The target was a bacterial protein with an ArsR-type helix-turn-helix domain, a fold common among transcriptional regulators. Its site was largely helical, with a polar stretch near the N-terminus and a more hydrophobic surface formed by a loop and the C-terminal helix. The binder was a 126-residue nanobody, numbered sequentially rather than by an antibody scheme. Every complex described here was modeled, so all binding outcomes are predictions and none is a measurement.

Target sequence: MIHKALSNKTRSDIMTWLKHPEDHFDEKPYLDQGLSFRTGICVGDIQAKSGLAQSVISSYLLTMQKAGLLESERIGKWTYYRRNEKQIKAFADYVQHQL

Starting nanobody sequence: QVQLQESGGGLVMTGGSLRLSCAVSGRTDDIFAMAWFRQAPGKEREFVSGMIWDSGSTYSADSVKDRFTISRDKTKNTVYLQMNSLKPEDTAVYYCAALKFYVDSSGRPTLKVAYWGQGTQVTVSS

Here is the predicted structure of the unmutated complex.
């Protein structure tokens, strides 16, 4: 339905943004705090880029983390999300063992 | 839960093409990847092609990677397998599968097929 299509598109966009965050976000505020894009992108920046309500984006991010697509790190009061590269690699390894 | 319905199978001549579809319904929130498997008569089921649900990254078995392409329509919640340059060796029942991570008793994540479709027959004739 329409809700699944919006969820699918938004979740796909998040994966795209987090694959090459330098193309979508400003790293200077992260560097100013001793962080980098390796930490991930904070929920607020992801929400701002999506244009959707923060509760909606937070729900998508949590769901994607539980599915194994994202991992998160809390630093102070802020939560940062990044692609779960280990689990993404695990899928490639899975298909090699099935072959 | 999740239901998978394959379609698009049939009889085709060597060198021909078919496109399989897998309609995905239910709760897909926790699906990590979608894949196609196949099982020829008297053989074990084998992996054909797979796609990570949200990123669209794809992987295919070496025997088909130049001929078969997995893709997805996000608006229809449908996964496709485009099969070109078909050979008699491709004759099999093709299954759509949804993969999830499970945590074993030691806390380690393990990737497993959580849901299977019913299958669709592909027959490639000489």
């Amino acid at each position: 339905m329409i809700h699944k299509a919006l969820s699918n598109k938004t979740r796909s966009d998040i994966m795209t943004w987090l694959k090459h965050p330098e193309d979508h976000f400003d790293e200077k505020p992260y560097l100013d705090q001793g962080l980098s894009f390796r930490t991930g992108i904070c929920v607020g920046d992801i929400q701002a880029k999506s244009g959707l309500a923060q509760s909606v984006i937070s729900s998508y991010l949590l769901t994607m983390q539980k599915a194994g697509l994202l991992e998160s790190e809390r630093i102070g009061k802020w939560t940062y999300y990044r692609r779960n590269e280990k689990q993404i690699k695990a899928f490639a390894d899975y298909v090699q063992h099935q072959l | 839960q999740v239901q998978l319905q394959e379609s698009g199978g049939g009889l085709v001549m060597t060198g021909g093409s078919l496109r399989l579809s897998c309609a995905v319904s239910g709760r897909t929130d926790d699906i990590f990847a979608m894949a196609w498997f196949r099982q020829a008569p008297g053989k074990e089921r084998e992996f054909v092609s797979g796609m990570i649900w949200d990123s669209g990254s794809t992987y295919s078995a070496d025997s088909v990677k130049d001929r078969f392409t997995i893709s997805r329509d996000k608006t229809k919640n449908t996964v496709y397998l485009q099969m070109n340059s078909l050979k008699p060796e491709d004759t099999a029942v093709y299954y759509c599968a949804a993969l999830k991570f499970y945590v074993d008793s030691s806390g380690r994540p393990t990737l497993k097929v959580a849901y299977w479709g019913q299958g669709t027959q592909v027959t490639v004739s000489s």

In the starting model, all three binder CDRs converged on the target's Phe91, while CDR1, CDR2 and part of the framework met the target's N-terminal helices around Asn8 and Arg11. Each mutant was built on and compared with the baseline, the best design up to that point.

The first mutant, D54Y, replaced a CDR2 aspartate that formed a salt bridge with the target's Arg11 and lay against its Met64 and Leu69. The substitution was predicted to be tolerated, without displacing the baseline. The tyrosine packed on Arg11 and hydrogen-bonded to the target's Asn8, while the binder's Asp29 took over the salt bridge. Gains and losses may have roughly canceled.

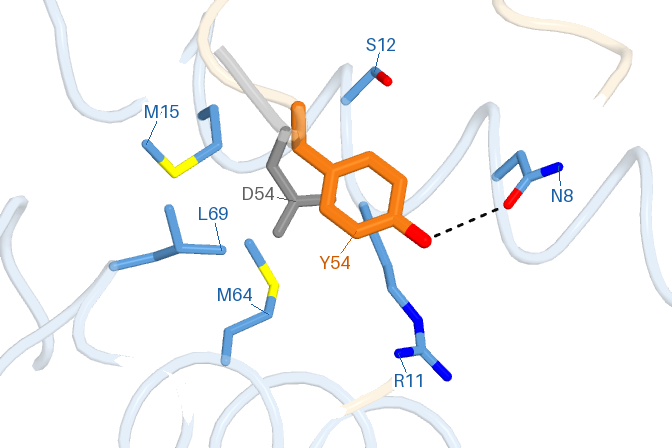
D54Y near the target's Asn8 and Arg11, with the old side chain in gray, the new one in orange and target residues in blue. In every panel, a dashed line is a polar contact in that particular model; the text follows the consensus of the predictions, so the two can differ.

The next combined F32I, I52L, D54E and S55G. In CDR1, Phe32 had rested on the target's Gly68, Leu69, Gln87, Ile88 and Phe91. In CDR2, Ile52 had met the target's Ile88 and Phe91, Asp54 its Arg11, and Ser55 its Met15. The mutant was far inferior by the score. No reliable pose emerged, leaving no contacts from which to assign blame.

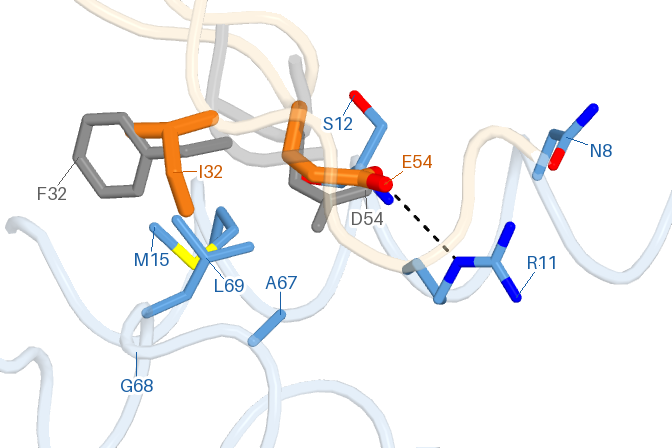
D54E and F32I, with the target's Arg11, Met15, Gly68 and Leu69.

F32V and S55L revisited two of those positions, together with L99D and L111F, which replaced CDR3 leucines lying on the target's Phe91 and Tyr94. The set was predicted to be severely damaging, and the nanobody could not be placed with confidence. Shrinking an aromatic residue and putting a charge against target rings were both plausible causes.

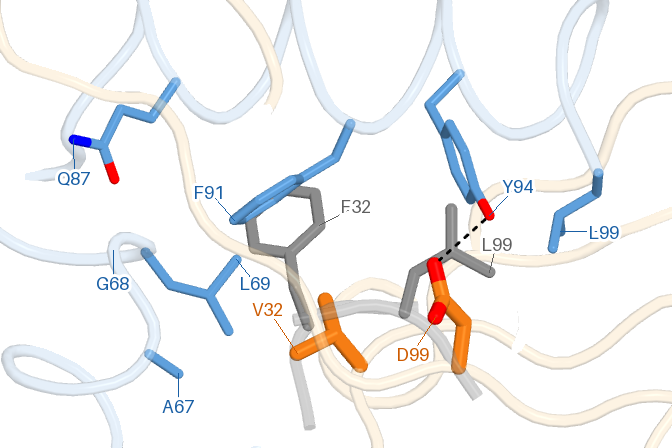
F32V and L99D beside the target's Leu69, Phe91 and Tyr94.

Another mutant carried D29P, F32K, L111P and V113A. Besides the binder's Phe32 and Leu111, it altered Asp29, which touched the target's Thr63 and made a backbone hydrogen bond to its Arg11, and Val113, which grazed the target's Tyr94. It was much inferior by the score, with no dependable model of the complex. The prolines may have distorted the loops, or the lysine may have suited its greasy surroundings poorly.

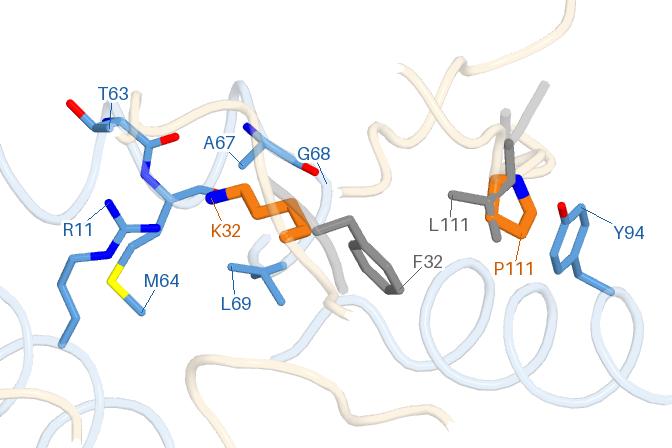
F32K and L111P, overlaid on the earlier pose, with the target's Gly68, Leu69 and Tyr94.

D30G, I52L, D54Y and S55G were then introduced together. The binder's Asp30 had only brushed the target's Ala67, whereas the three CDR2 residues spanned the target's Arg11, Met15, Met64, Leu69, Ile88 and Phe91. This combination was predicted to be strongly advantageous, and all four substitutions entered the baseline. The binder's Leu52 added the target's Leu69 to its packing, and Tyr54 hydrogen-bonded to the target's Arg11 while lying against it, Met64 and Leu69. The binder's Gly55 hardly touched the target, but the backbone of Gly56 now bonded to the target's Lys19. Backbone bonds from binder residues 26, 29 and 74 were lost. CDR2 had perhaps settled into a better fit, though no single substitution could be credited, and D54Y alone had been neutral.

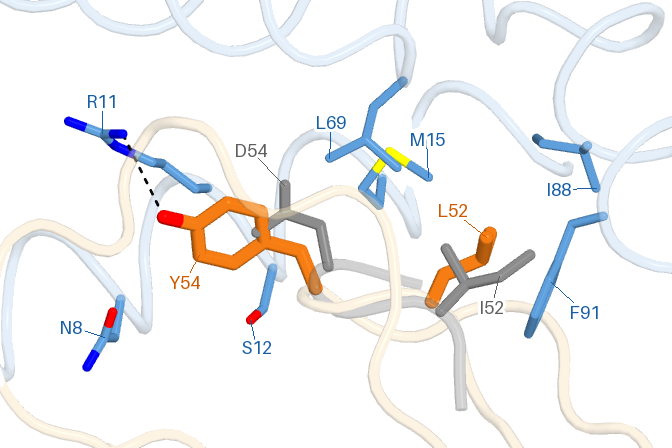
D54Y and I52L among the target's Arg11, Met15, Leu69, Ile88 and Phe91.

On this baseline, Y54N replaced the tyrosine that bonded to the target's Arg11 and covered its Met64 and Leu69. The mutant was inferior by the score. Asparagine kept all three neighbors but not the hydrogen bond, a likely cost that a restored backbone bond from the binder's Lys74 to the target's Asn8 did not offset.

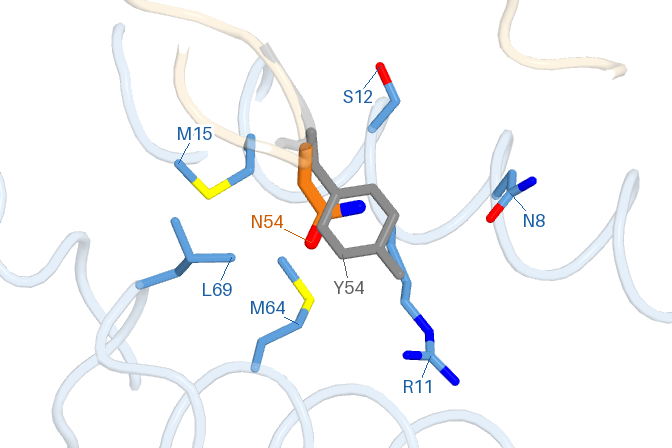
Y54N with the target's Arg11, Met64 and Leu69.

Y54I exchanged the same tyrosine for a branched aliphatic residue and was predicted to be highly damaging. Isoleucine packed on the target's Arg11, Met15 and Leu69, but could not hydrogen-bond through its side chain. The binder's Gly56 also lost the target's Lys19, although the Lys74 bond again returned. Hydrophobic contact alone appeared insufficient beside the arginine.

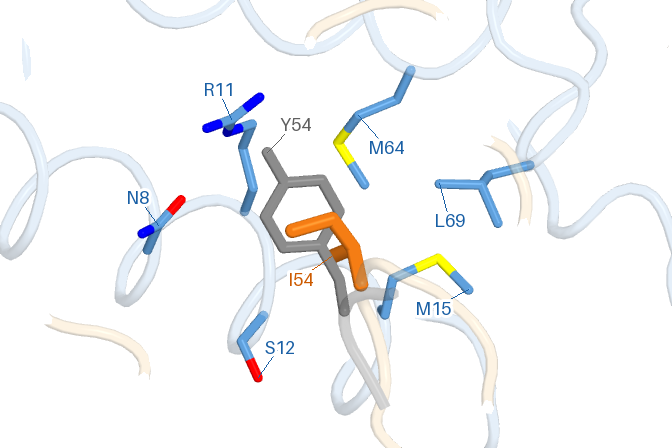
Y54I with the target's Arg11, Met15 and Leu69.

The following mutant joined D29T, I31L, F32Y and F101H. The binder's Asp29 and Ile31 made only glancing contacts near the target's Ala67, Phe32 retained its broad footprint, and Phe101 in CDR3 lay on the target's Gln87. By the score, the result was far inferior. Positions 29 and 31 stayed peripheral. The new histidine hydrogen-bonded to the target's Gln87, and the new tyrosine bonded to the backbone of Gln87 and Ile88 but no longer packed on Ile88. The added bonds may not have repaid the cost of burying polar groups.

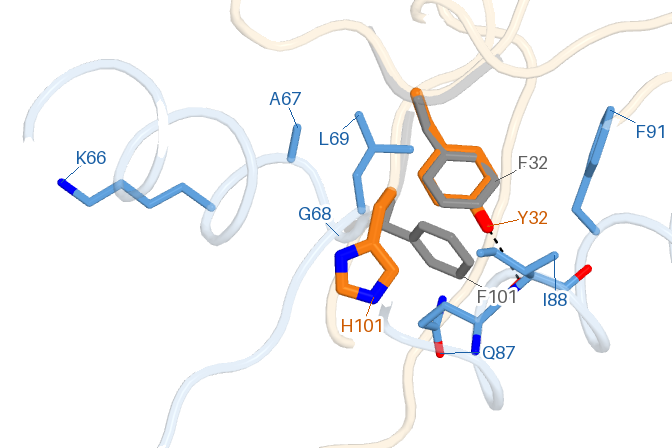
F32Y and F101H near the target's Leu69, Gln87, Ile88 and Phe91.

D29E lengthened a CDR1 side chain that skimmed the target's Arg11, Thr63 and Ala67. It was predicted to be tolerated, and the baseline stood. Glutamate made the same faint contacts, so the extra reach apparently found no use.

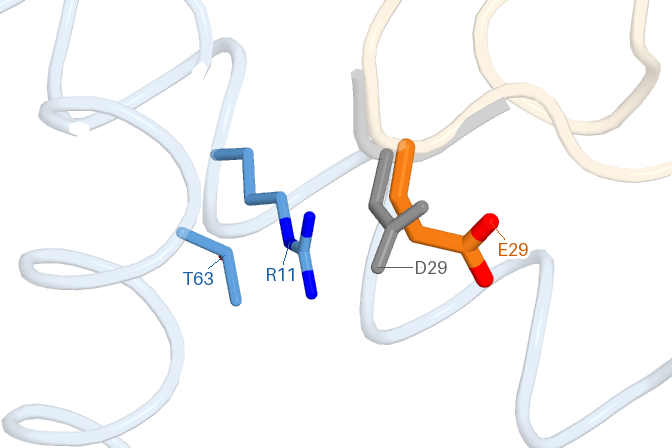
D29E beside the target's Arg11 and Thr63.

G30I added bulk where the binder's glycine scarcely reached the target's Ala67. The score was essentially unchanged, and the substitution was not retained. Isoleucine engaged the alanine no more closely, suggesting a position at the rim of the interface.

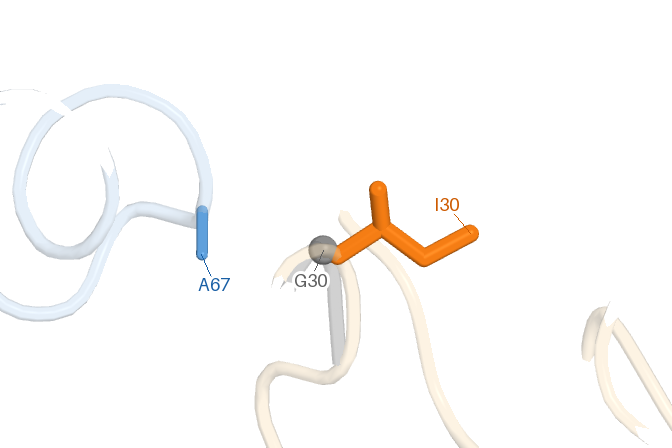
G30I next to the target's Ala67.

L52S replaced the CDR2 leucine seated on the target's Leu69, Ile88 and Phe91. The predicted damage was large. Serine kept only a slight contact with Phe91, and probably left this hydrophobic patch unfilled.

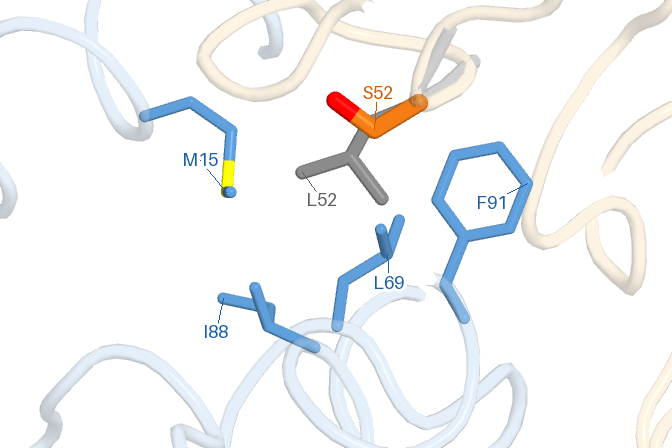
L52S facing the target's Leu69, Ile88 and Phe91.

L52W altered that leucine alongside A33Q, M34I and V113K. The binder's Ala33 had packed on the target's Phe91, while Met34 and Val113 had lightly touched the target's Phe91 and Tyr94, respectively. The mutant proved much inferior by the score. Tryptophan kept the leucine's partners, but glutamine made only marginal contacts, and positions 34 and 113 had no steady ones. The pose shifted, bringing the binder's Ile31 and Phe37 onto the target but drawing Phe32 off the target's Gly68, Leu69 and Gln87. Crowding around Phe91 may have been responsible.

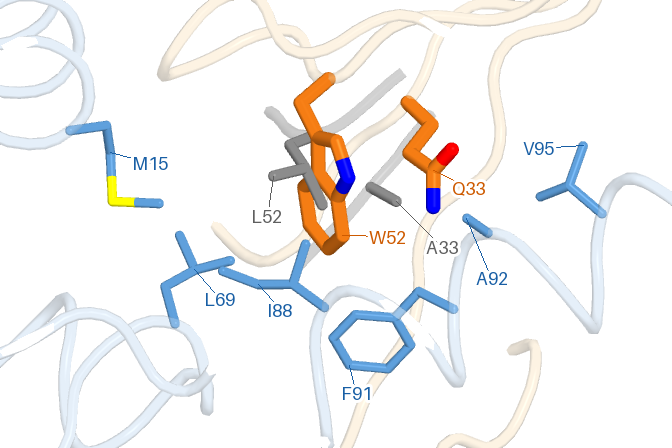
L52W and A33Q with the target's Leu69, Ile88, Phe91 and Val95.

G30K, M34E, G56T and L111M changed two lightly engaged CDR1 residues, the glycine bonded to the target's Lys19, and a leucine on the target's Phe91 and Tyr94. Together they were predicted to be very damaging. The binder's Lys30 and Met111 preserved the earlier contacts, but Glu34 had no steady partner and Thr56 lost the backbone bond. Although new backbone bonds formed elsewhere, the binder's Tyr54 lost its bond to the target's Arg11, and Arg72 its bond to the target's Asn8. A rearranged CDR2 was one possible cause, and a charge at the normally inward-facing position 34 another.

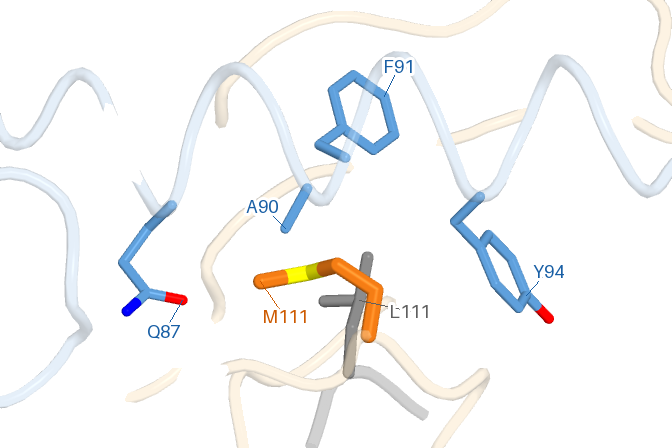
L111M near the target's Gln87, Ala90, Phe91 and Tyr94.

F32E changed only the phenylalanine lying between the target's Gly68–Leu69 loop and its Gln87, Ile88 and Phe91. It was far inferior by the score and yielded no trustworthy pose. This single substitution suggested that the largely nonpolar pocket could not accept a carboxylate in place of the ring.

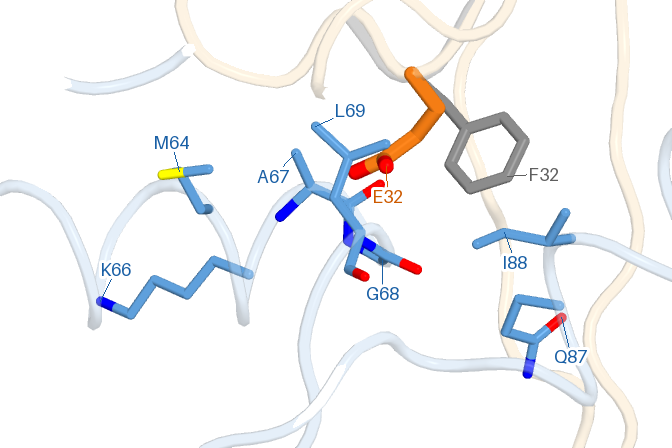
F32E, superimposed on the earlier pose, with the target's Gly68, Leu69, Gln87 and Ile88.

G30I, F32Y, A33I and Y54L altered the binder's rim glycine, two of its residues on the target's Phe91, and its tyrosine on the target's Arg11. The combination was predicted to be severely damaging, and its placement on the target was uncertain. Since G30I had been tolerated alone, the other three were likelier causes.

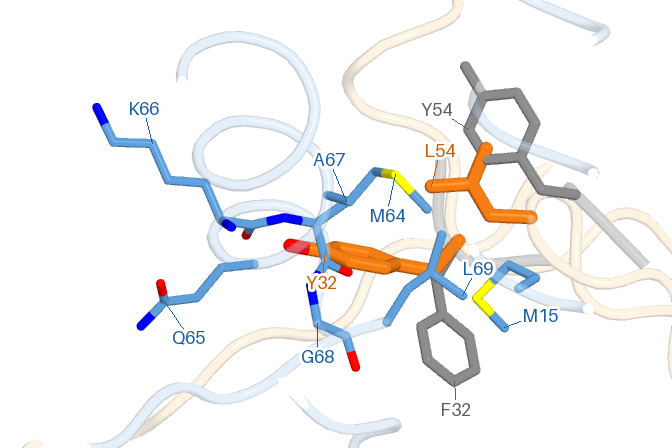
Y54L and F32Y, laid over the earlier pose, with the target's Met15, Met64, Gly68 and Leu69.

Y54L was then made alone, removing the ring and hydroxyl that met the target's Arg11. By the score it was greatly inferior. Leucine packed on the target's Arg11, Met15, Met64 and Leu69, yet the hydrogen bond was gone, as was that between the binder's Arg72 and the target's Asn8. Like isoleucine, it seemed unable to make up for a polar bond with packing.

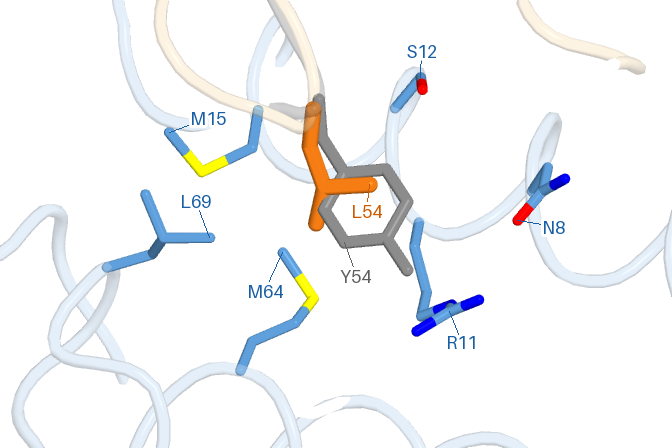
Y54L among the target's Arg11, Met15, Met64 and Leu69.

D29V, F32Y, L99K and P109L involved the binder's peripheral Asp29, its central Phe32, its Leu99 on the target's Phe91 and Tyr94, and its Pro109, which had met the target's Gln87 in the starting model. Heavy damage was predicted, and no convincing complex was obtained. Added polarity at binder positions 32 and 99 was a reasonable suspect, but the effects could not be separated.

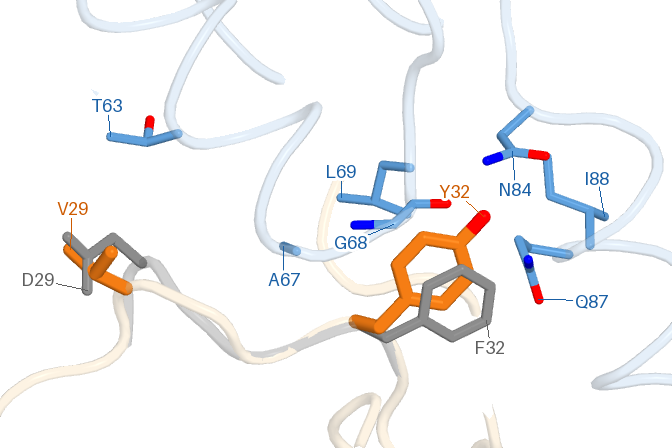
F32Y and D29V, placed on the earlier pose, with the target's Thr63, Gly68, Leu69 and Gln87.

Y59T shortened a CDR2 residue that lay on the target's Phe91 and Ala92. The mutant was superior by the score and became the baseline. Threonine kept both contacts and hydrogen-bonded to the target's Gln96, which also gained a backbone bond from the binder's Ser60 and packing from its Phe47. The binder's Phe37 reached the target's Leu99. The smaller side chain probably let the framework approach the C-terminal helix more closely.

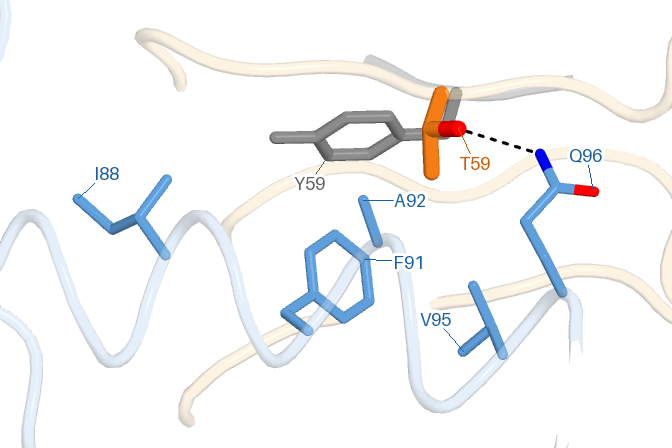
Y59T with the target's Phe91, Ala92, Val95 and Gln96.

The best design overall thus carried D30G, I52L, D54Y, S55G and Y59T. It was far superior to the starting nanobody by the score, and its interface was predicted with confidence.

Final nanobody sequence: QVQLQESGGGLVMTGGSLRLSCAVSGRTDGIFAMAWFRQAPGKEREFVSGMLWYGGSTTSADSVKDRFTISRDKTKNTVYLQMNSLKPEDTAVYYCAALKFYVDSSGRPTLKVAYWGQGTQVTVSS

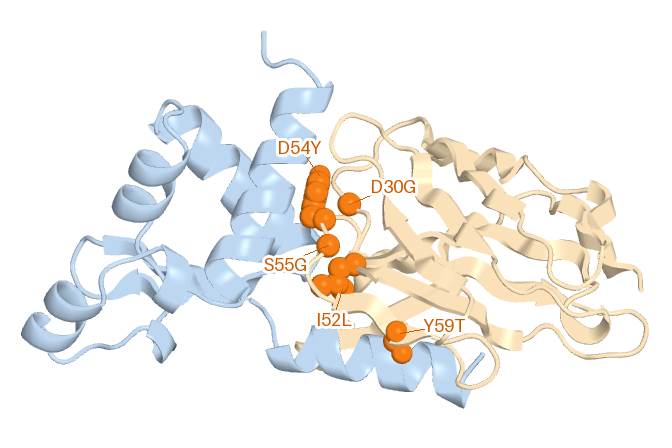
The whole final complex, with the target in pale blue, the binder in pale orange and side chains that differ from the start as orange spheres.

For this target, the predictions favored hydrophobic coverage of Phe91 and its neighbors Leu69, Ile88 and Tyr94. The binder supplied it with phenylalanine at position 32, whose every replacement accompanied a large loss, and leucine at 52. The binder's Ala33, Leu99, Phe101 and Leu111 completed this surface, though they were never varied alone. At the polar edges, the models favored a residue at binder position 54 that bonded to the target's Arg11 or Asn8, with tyrosine retained, and a compact threonine at 59 reaching the target's Gln96. Glycine at 56 offered a backbone bond to the target's Lys19, whereas positions 29 and 30 accepted the single substitutions tried without benefit. The predictions argued against a charge at binder position 32, a small polar residue at 52, a purely aliphatic one at 54 and, less certainly, extra bulk or charge elsewhere against the target's Phe91.